Shaping a nanobody interface against 5-hydroxyisourate hydrolase

A surface that mixes greasy, charged and very small residues poses an awkward chemical problem: a binder must cover the hydrocarbon without leaving nearby polar groups short of hydrogen bonds. The site studied here, on 5-hydroxyisourate hydrolase from Aeromonas, was such a surface, with leucine, methionine and tyrosine among histidines, arginines and glycines. The binder was a nanobody of 126 residues. All structures were predicted, and every change in binding came from a computer model's assessment of them, not from measurement.

Target sequence: MTVLTTATLLLAAGVANAADKTDASLLATDPYQLSSHVLDTSMGKGASSVEVKLFKAADDKSETWTLVDTQKTDSNGRIKTFLPREKGNAADKLGKYKLTFATGAYYQAQKKETFYPNVSVEFSISDNTHYHVPITLTQYGYSTYRGN

Starting nanobody: EVQLVESGGGLVQAGDSLRLSCTASGRTISNSFVAWFRQAPGKEREFVSVIIPIVGVTDYADSVRGRFSISADSAKNTVYLQMNSLKPEDTAVYYCAVGDLDSGGSWQDSSTYIHWGQGTQVTVSS

In silico complex, binder last:
Amino acid sequence: MTVLTTATLLLAAGVANAADKTDASLLATDPYQLSSHVLDTSMGKGASSVEVKLFKAADDKSETWTLVDTQKTDSNGRIKTFLPREKGNAADKLGKYKLTFATGAYYQAQKKETFYPNVSVEFSISDNTHYHVPITLTQYGYSTYRGN
Amino acid sequence: EVQLVESGGGLVQAGDSLRLSCTASGRTISNSFVAWFRQAPGKEREFVSVIIPIVGVTDYADSVRGRFSISADSAKNTVYLQMNSLKPEDTAVYYCAVGDLDSGGSWQDSSTYIHWGQGTQVTVSS
Repeated sequence: MTVLTTATLLLAAGVANAADKTDASLLATDPYQLSSHVLDTSMGKGASSVEVKLFKAADDKSETWTLVDTQKTDSNGRIKTFLPREKGNAADKLGKYKLTFATGAYYQAQKKETFYPNVSVEFSISDNTHYHVPITLTQYGYSTYRGN
Repeated sequence: EVQLVESGGGLVQAGDSLRLSCTASGRTISNSFVAWFRQAPGKEREFVSVIIPIVGVTDYADSVRGRFSISADSAKNTVYLQMNSLKPEDTAVYYCAVGDLDSGGSWQDSSTYIHWGQGTQVTVSS
């Protein structure tokens, strides 16, 4: 019987301190780290069935984007389920991201013209808190803002 | 606790102007729906106007479009309703309301709003 196995267990136990407890608590209360919303300001309500693609860059200076997820907004204009949290170290979720909203298809389905075939919003995730990245939209304008 | 306090109501003559104020405490309203609704005696509460202060987007009920103007001063956490060319049919209690931008409801629907003021009376005599 080697004390190395016991020492390994102690190291694992030492790693299971406040950081693991915070991750487990966060998983229970906030299982998805990123949410979005599309408000159609010409209708005064959420824009449903807007396709939204989430990309992640390899690093802060990369011009190469990797597709992470594709979802559509629900009947209320929401996506609540980007970036599911995983138990353990959250560092892999940090970095530069881009959401691309399929605004052209949205208006085309309504037989309306738009200046925007797509709208992209680039942002950074720098900690394990929740990020909300919404847009407001018209046929000829958009805005984004920091979510609460 | 979130509180909304309306002020500026009163009795005026047809054709006059009034300016209502709604000051919020307990919550920043810059990235919210901030709306005015009104309720005349015996009638249902109806949408008047809305602003999203952080982006400056506004909308108005058809009955007031061109006469009423909504604005915000985010530094004072306050929204204003400038009411020009008032008519007797504008007589009502005016309520300020705040709702979340991603609530999913229409900004014209009173059920979209989660915080309400006590109201301020506007009376327009002929």

Residues were numbered sequentially along each chain, without an antibody numbering scheme. All three binding loops, CDR1, CDR2 and CDR3, met the target. Each design made one or more replacements in the parent sequence, the best nanobody found up to that point, and was compared with it.

The first design combined N31D in CDR1, I54L in CDR2 and L101F in CDR3. The binder's Ile54 and Leu101 had rested against the target's Tyr145, while Asn31 grazed Tyr145 and Asn148. Predicted affinity fell. No reliable pose emerged, and with three changes around one tyrosine, none could be singled out.

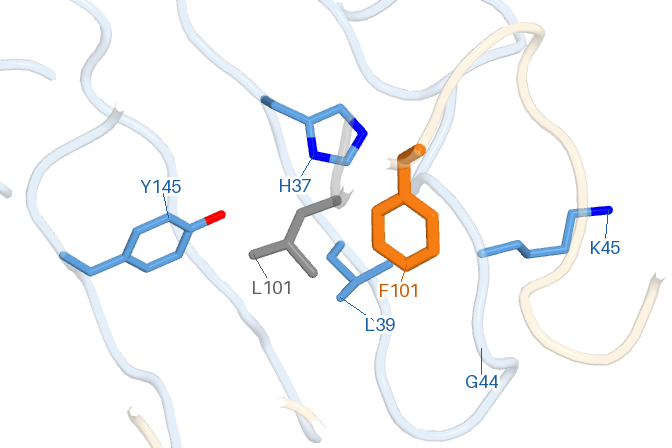
L101F laid onto the earlier pose, with the old side chain gray, the new one orange, and target residues including His37, Leu39 and Tyr145 blue. Here and below, any dashes link polar atoms that lie close in one sampled model; some don't hold up in repeat predictions, and the text doesn't count them.

V55D put a carboxylate in CDR2, where valine had lain against the target's Ser143 and Tyr145. The replacement was predicted to weaken binding, and the complex could not be placed with confidence. Aspartate is costly to strip of water, so it probably made a poor substitute for hydrocarbon beside an aromatic ring.

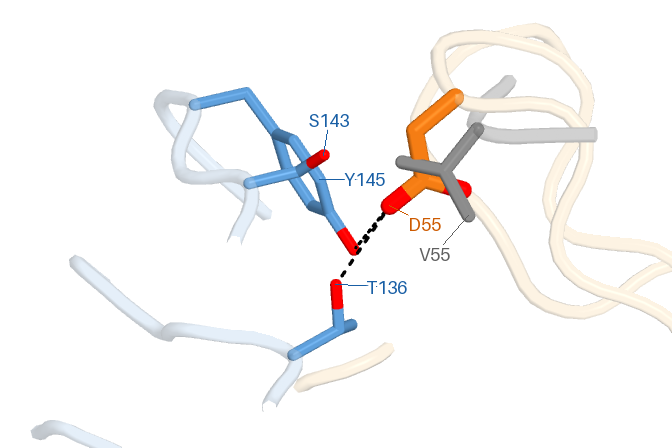
V55D near the target's Thr136, Ser143 and Tyr145.

I54M, V57L and D102M came next, together. Ile54 had touched the target's Tyr145 and Val57 its Thr41, while Asp102 in CDR3 lay against His37 and hydrogen-bonded through its backbone to Arg78. The design was far inferior by the score and had no dependable pose. Removing an acid from beside histidine and arginine was one plausible cause, but either CDR2 change could have contributed.

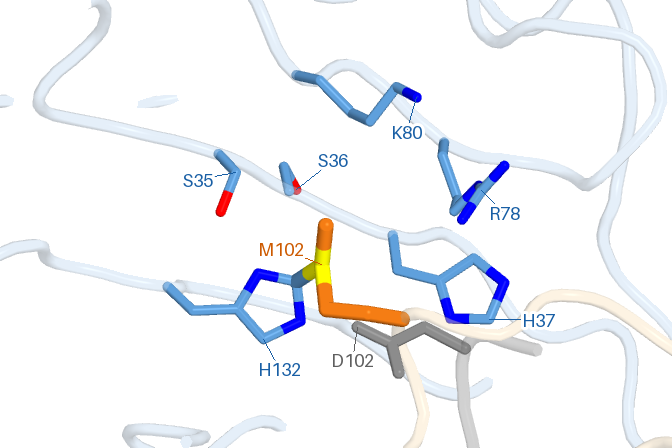
D102M with the target's His37, Arg78, His132 and their neighbours.

N31Y was tested alone, enlarging a residue that only brushed the target's Tyr145 and Asn148. Predicted affinity was essentially unchanged. The new ring did settle against Tyr145, so an added contact need not bring a net gain. Asn31 was retained.

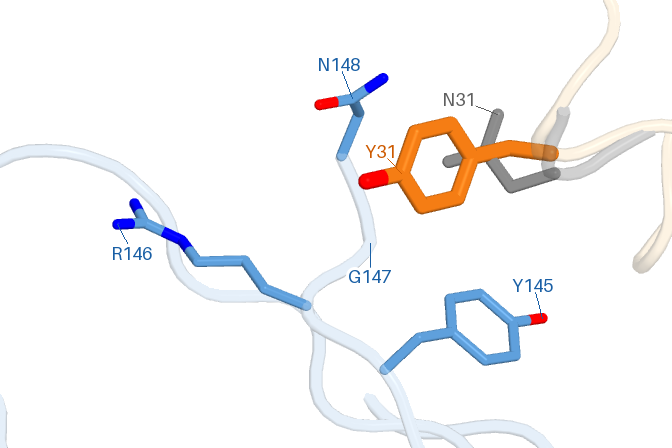
N31Y beside the target's Tyr145, Arg146, Gly147 and Asn148.

Another design joined F33I, I52L and S103A, one in each loop. Phe33 had pressed against the target's Leu39, Ile52 had just reached that leucine, and Ser103 had skimmed Asn76 and Arg78. The predicted effect was strongly negative, with no trustworthy pose. Phe33 had the firmest contact to lose, although this design could not isolate its role.

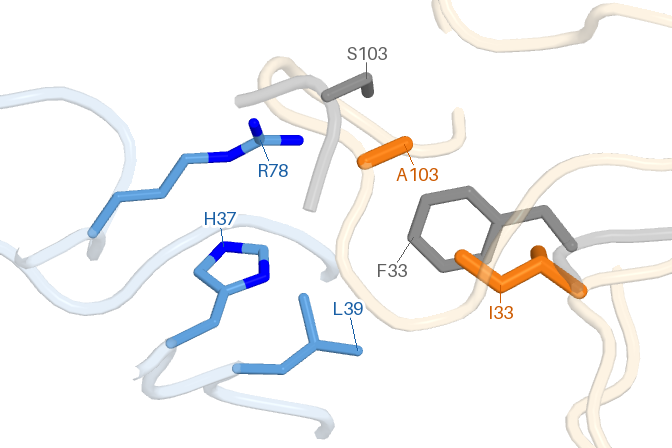
S103A and F33I with the target's His37, Leu39 and Arg78.

V57Y exchanged the small CDR2 side chain resting on the target's Thr41 for a large aromatic one. The modelled interface deteriorated sharply, and the binder's placement became uncertain. The space beside Thr41 may have been too tight for a ring.

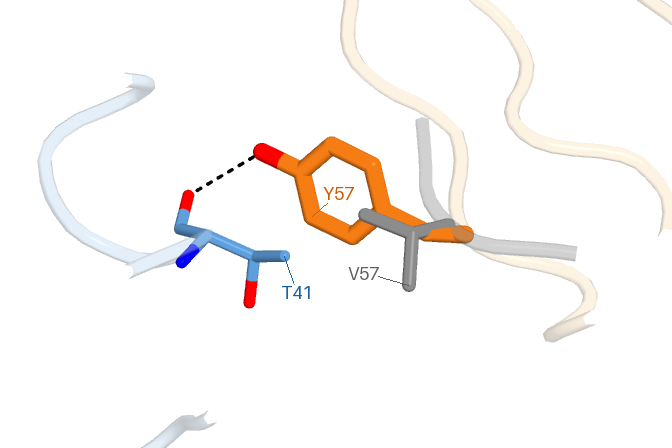
V57Y next to the target's Thr41.

W107K altered the CDR3 tryptophan that covered the target's Thr41 and Gly44 and shared a backbone-to-backbone hydrogen bond with Gly44. Predicted affinity fell steeply, and no convincing pose remained. Lysine has the same backbone groups, but its flexible, charged chain probably could not replace the broad indole ring that helped hold them in position.

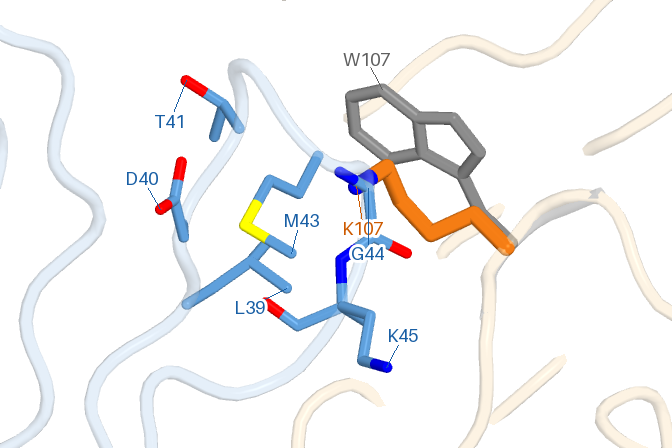
W107K laid onto the earlier pose, near the target's Leu39, Thr41 and Gly44.

I54L was then examined by itself, moving a methyl branch in a side chain that touched the target's Tyr145. The design was inferior by the score. Leucine still reached Tyr145, so the contacts did not explain the loss. Isoleucine branches at the beta carbon, next to the backbone, and that shape may have suited the loop better.

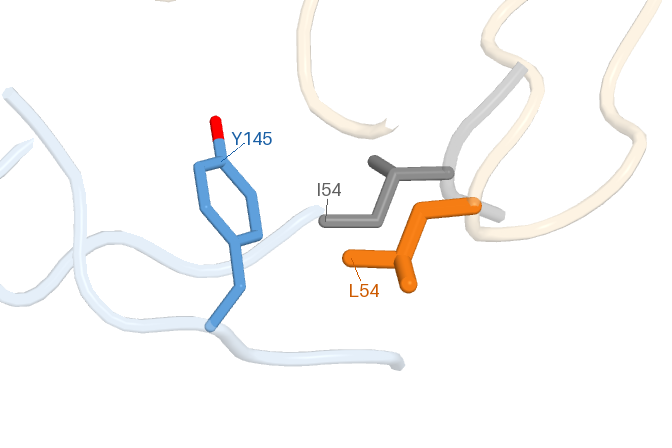
I54L against the target's Tyr145.

S106Y enlarged a CDR3 serine that had made only glancing contact with the target's Gly44 and Lys45. This replacement was predicted to strengthen binding. The tyrosine lay against Met43 and Gly44, probably a good match because methionine pairs well with aromatic rings and glycine leaves its backbone open to a flat partner. Tyr106 entered the parent sequence.

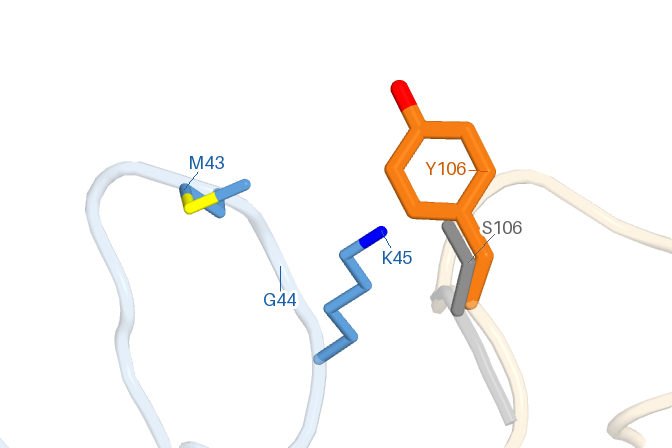
S106Y with the target's Met43, Gly44 and Lys45.

L101V shortened the CDR3 leucine that leaned on the target's Tyr145. Predicted affinity rose greatly. Valine touched Leu39 instead, and its neighbours gained as well: the binder's Asp102 formed hydrogen bonds to His37 and His132, and Trp107 reached Leu39. The smaller residue seemed to let the whole loop seat more closely. Val101 was carried forward alongside Tyr106.

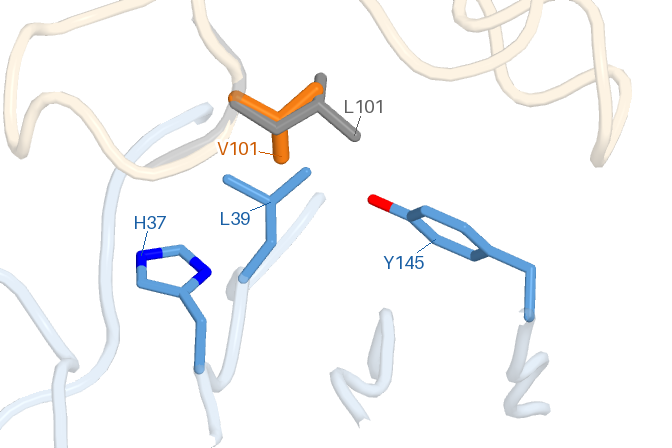
L101V among the target's His37, Leu39 and Tyr145.

F33L removed the CDR1 ring that rested on the target's Leu39. The design was much inferior by the score. Leucine held no steady contact with the target, and the binder lost interactions with Tyr145, Ser143 and His37 elsewhere. New ones, including a salt bridge from Asp102 to Arg78, did not compensate. Phenylalanine's reach probably helped position the surrounding loops.

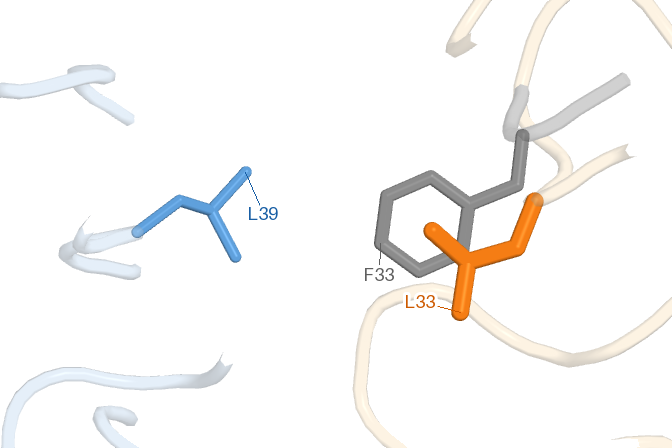
F33L near the target's Leu39.

I54L was tried again in the updated parent sequence, where Ile54 still met the target's Tyr145. This time the predicted effect was strongly negative. Leucine kept the tyrosine contact, but the binder's Asp102 lost its hydrogen bonds to both histidines. A small change of shape in CDR2 had apparently been transmitted to CDR3.

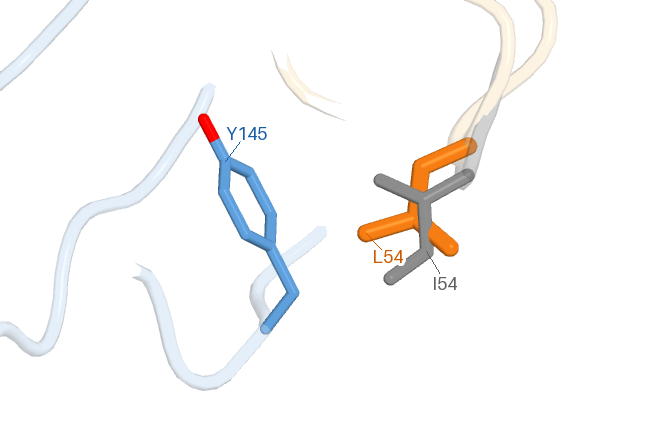
I54L in the updated parent sequence, beside the target's Tyr145.

V101F placed a ring where valine had touched the target's Leu39. The modelled interface deteriorated badly. Phenylalanine reached His37, Leu39, Pro134 and Tyr145, and its backbone bonded to Arg78, but the pose shifted and the binder's Asp102 lost its hold on His37 and His132. The bulky residue probably won its own contacts at its neighbour's expense.

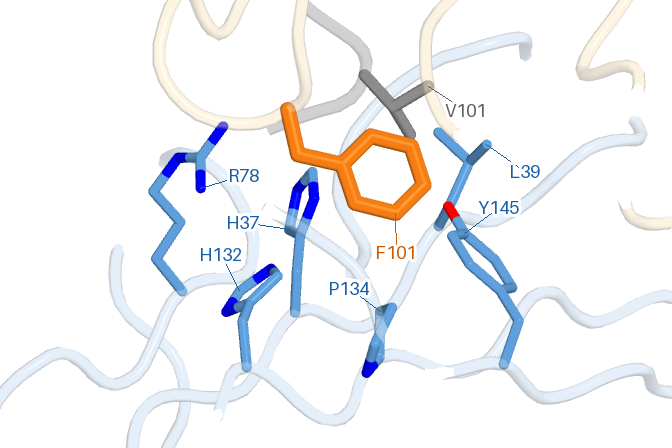
V101F with the target's His37, Leu39, Arg78, His132, Pro134 and Tyr145.

G104Q added a side chain to a CDR3 glycine that passed lightly by the target's Asn76. It was predicted to weaken binding greatly. Glutamine made a hydrogen bond to Asn76, so the contacts offered no explanation. The loop may have needed a backbone conformation that glycine adopts more easily.

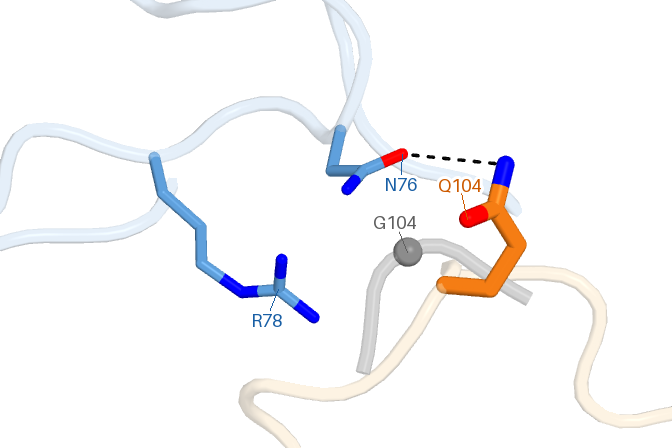
G104Q near the target's Asn76 and Arg78.

W107S cut back the tryptophan, which now spanned the target's Leu39, Thr41 and Gly44 and kept its backbone bond to Gly44. Predicted affinity fell sharply, leaving no credible pose. Serine carried no charge, so this result and the earlier one with lysine both pointed to the missing ring.

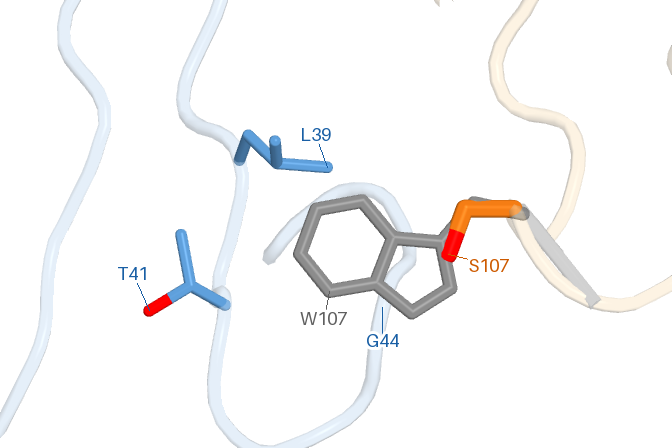
W107S laid onto the earlier pose, with the target's Leu39, Thr41 and Gly44.

V101I, D102Y and G105P changed CDR3 in three places. Val101 had touched the target's Leu39, Asp102 had engaged His37, His132 and Arg78, and Gly105 had brushed Gly44 and Lys45. The predicted effect was large and negative. The pose shifted, taking Ile101 to Arg78, His132 and Asn148 and Tyr102 to Lys80, with Pro105 skimming Gly46 and Asn76. The binder's Tyr106 left Met43 and Trp107 left Leu39. Added bulk, the missing acid and a stiffer backbone could each have displaced the loop.

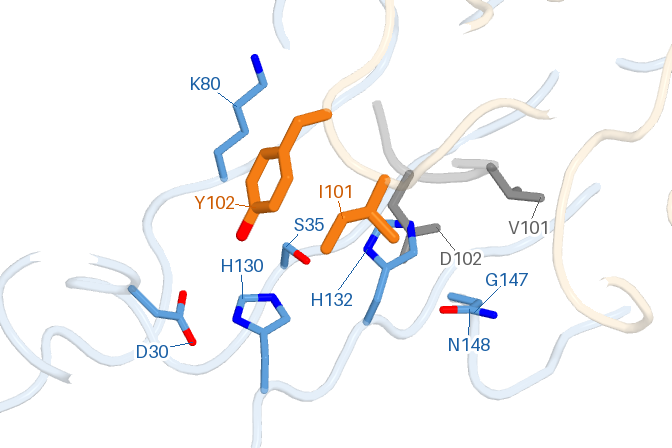
V101I and D102Y, with the old binder laid onto the new pose, near the target's Lys80, His132 and Asn148.

S30R in CDR1 was combined with I54V and G56S in CDR2. Of the old residues, only Ile54 had a steady target partner, Tyr145. The modelled interface improved. Val54 preserved that contact and the binder's Val57 gained one with Thr136, while Arg30 and Ser56 made no lasting contact. Valine kept the beta branch that leucine lacked, but the gain could not be assigned to any one replacement. All three joined the parent sequence.

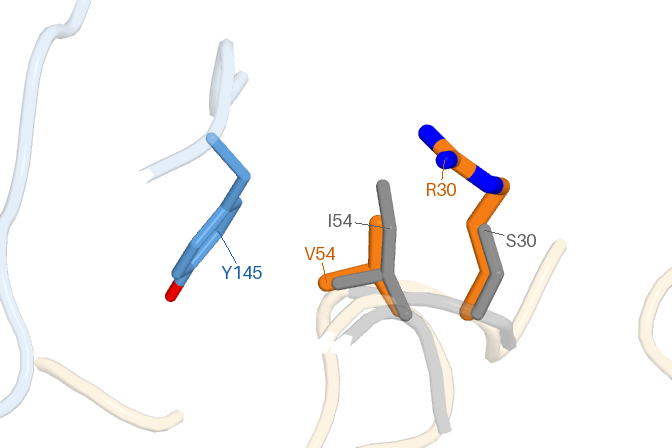
I54V and S30R, with the target's Tyr145.

G105E introduced an acid at the CDR3 glycine that grazed the target's Gly44 and Lys45. Predicted affinity fell a long way. Glutamate only skirted Gly44, Asn76 and Arg78, forming no salt bridge. Despite new hydrogen bonds to Arg78 and Arg146 elsewhere, the binder's Asn31 lost Tyr145 and Asn148, and Asp102 no longer rested on His37. As at position 104, a side chain may have distorted the loop.

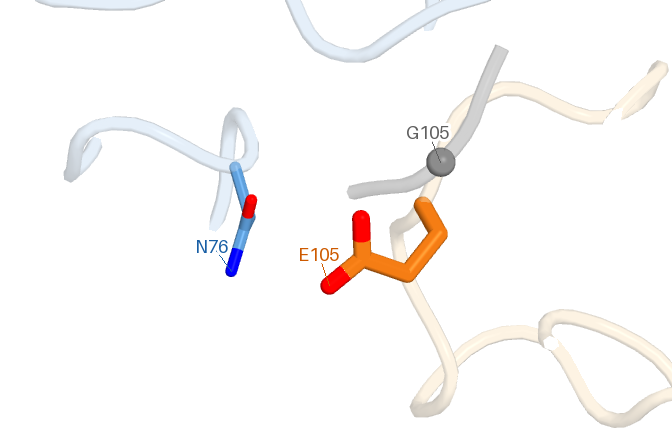
G105E near the target's Asn76.

The best design overall therefore carried S30R, I54V, G56S, L101V and S106Y. It was far superior to the starting nanobody by the score, and its interface was predicted with confidence.

Final nanobody: EVQLVESGGGLVQAGDSLRLSCTASGRTIRNSFVAWFRQAPGKEREFVSVIIPVVSVTDYADSVRGRFSISADSAKNTVYLQMNSLKPEDTAVYYCAVGDVDSGGYWQDSSTYIHWGQGTQVTVSS

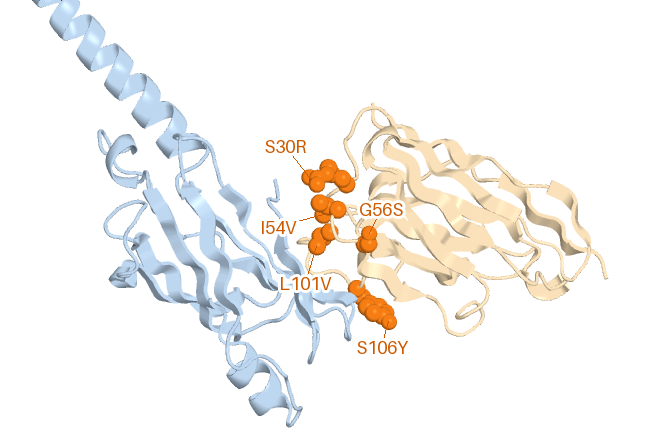
The final complex, with the target pale blue, the binder pale orange and the side chains that differ from the start as orange spheres.

Taken together, the predictions favored aromatic side chains at three binder positions: Phe33 on the target's Leu39, Tyr106 on Met43 and Gly44, and Trp107 across Leu39, Thr41 and Gly44, with its backbone bond to Gly44. They favored compact, beta-branched hydrocarbon in CDR2, where Val54 and Val55 met Tyr145 and Val57 met Thr41 and Thr136. Asn31 touched Tyr145 and hydrogen-bonded to Asn148, though tyrosine had served about equally well there.

In CDR3 the predictions also favored a small residue at 101 and the glycines at 104 and 105. Val101 had no firm target contact in the final model, which suggested that its value lay in making room. Asp102 stayed against the target's His37 and Arg78, although it was never replaced alone and its histidine hydrogen bonds were not evident in that model. The changes to avoid were removing the rings at 33 or 107, placing leucine at 54 or an acid at 55, and adding large rings at 57 or 101. On this surface, extra contacts often counted for less in the predictions than a shape that appeared to keep neighbouring residues seated.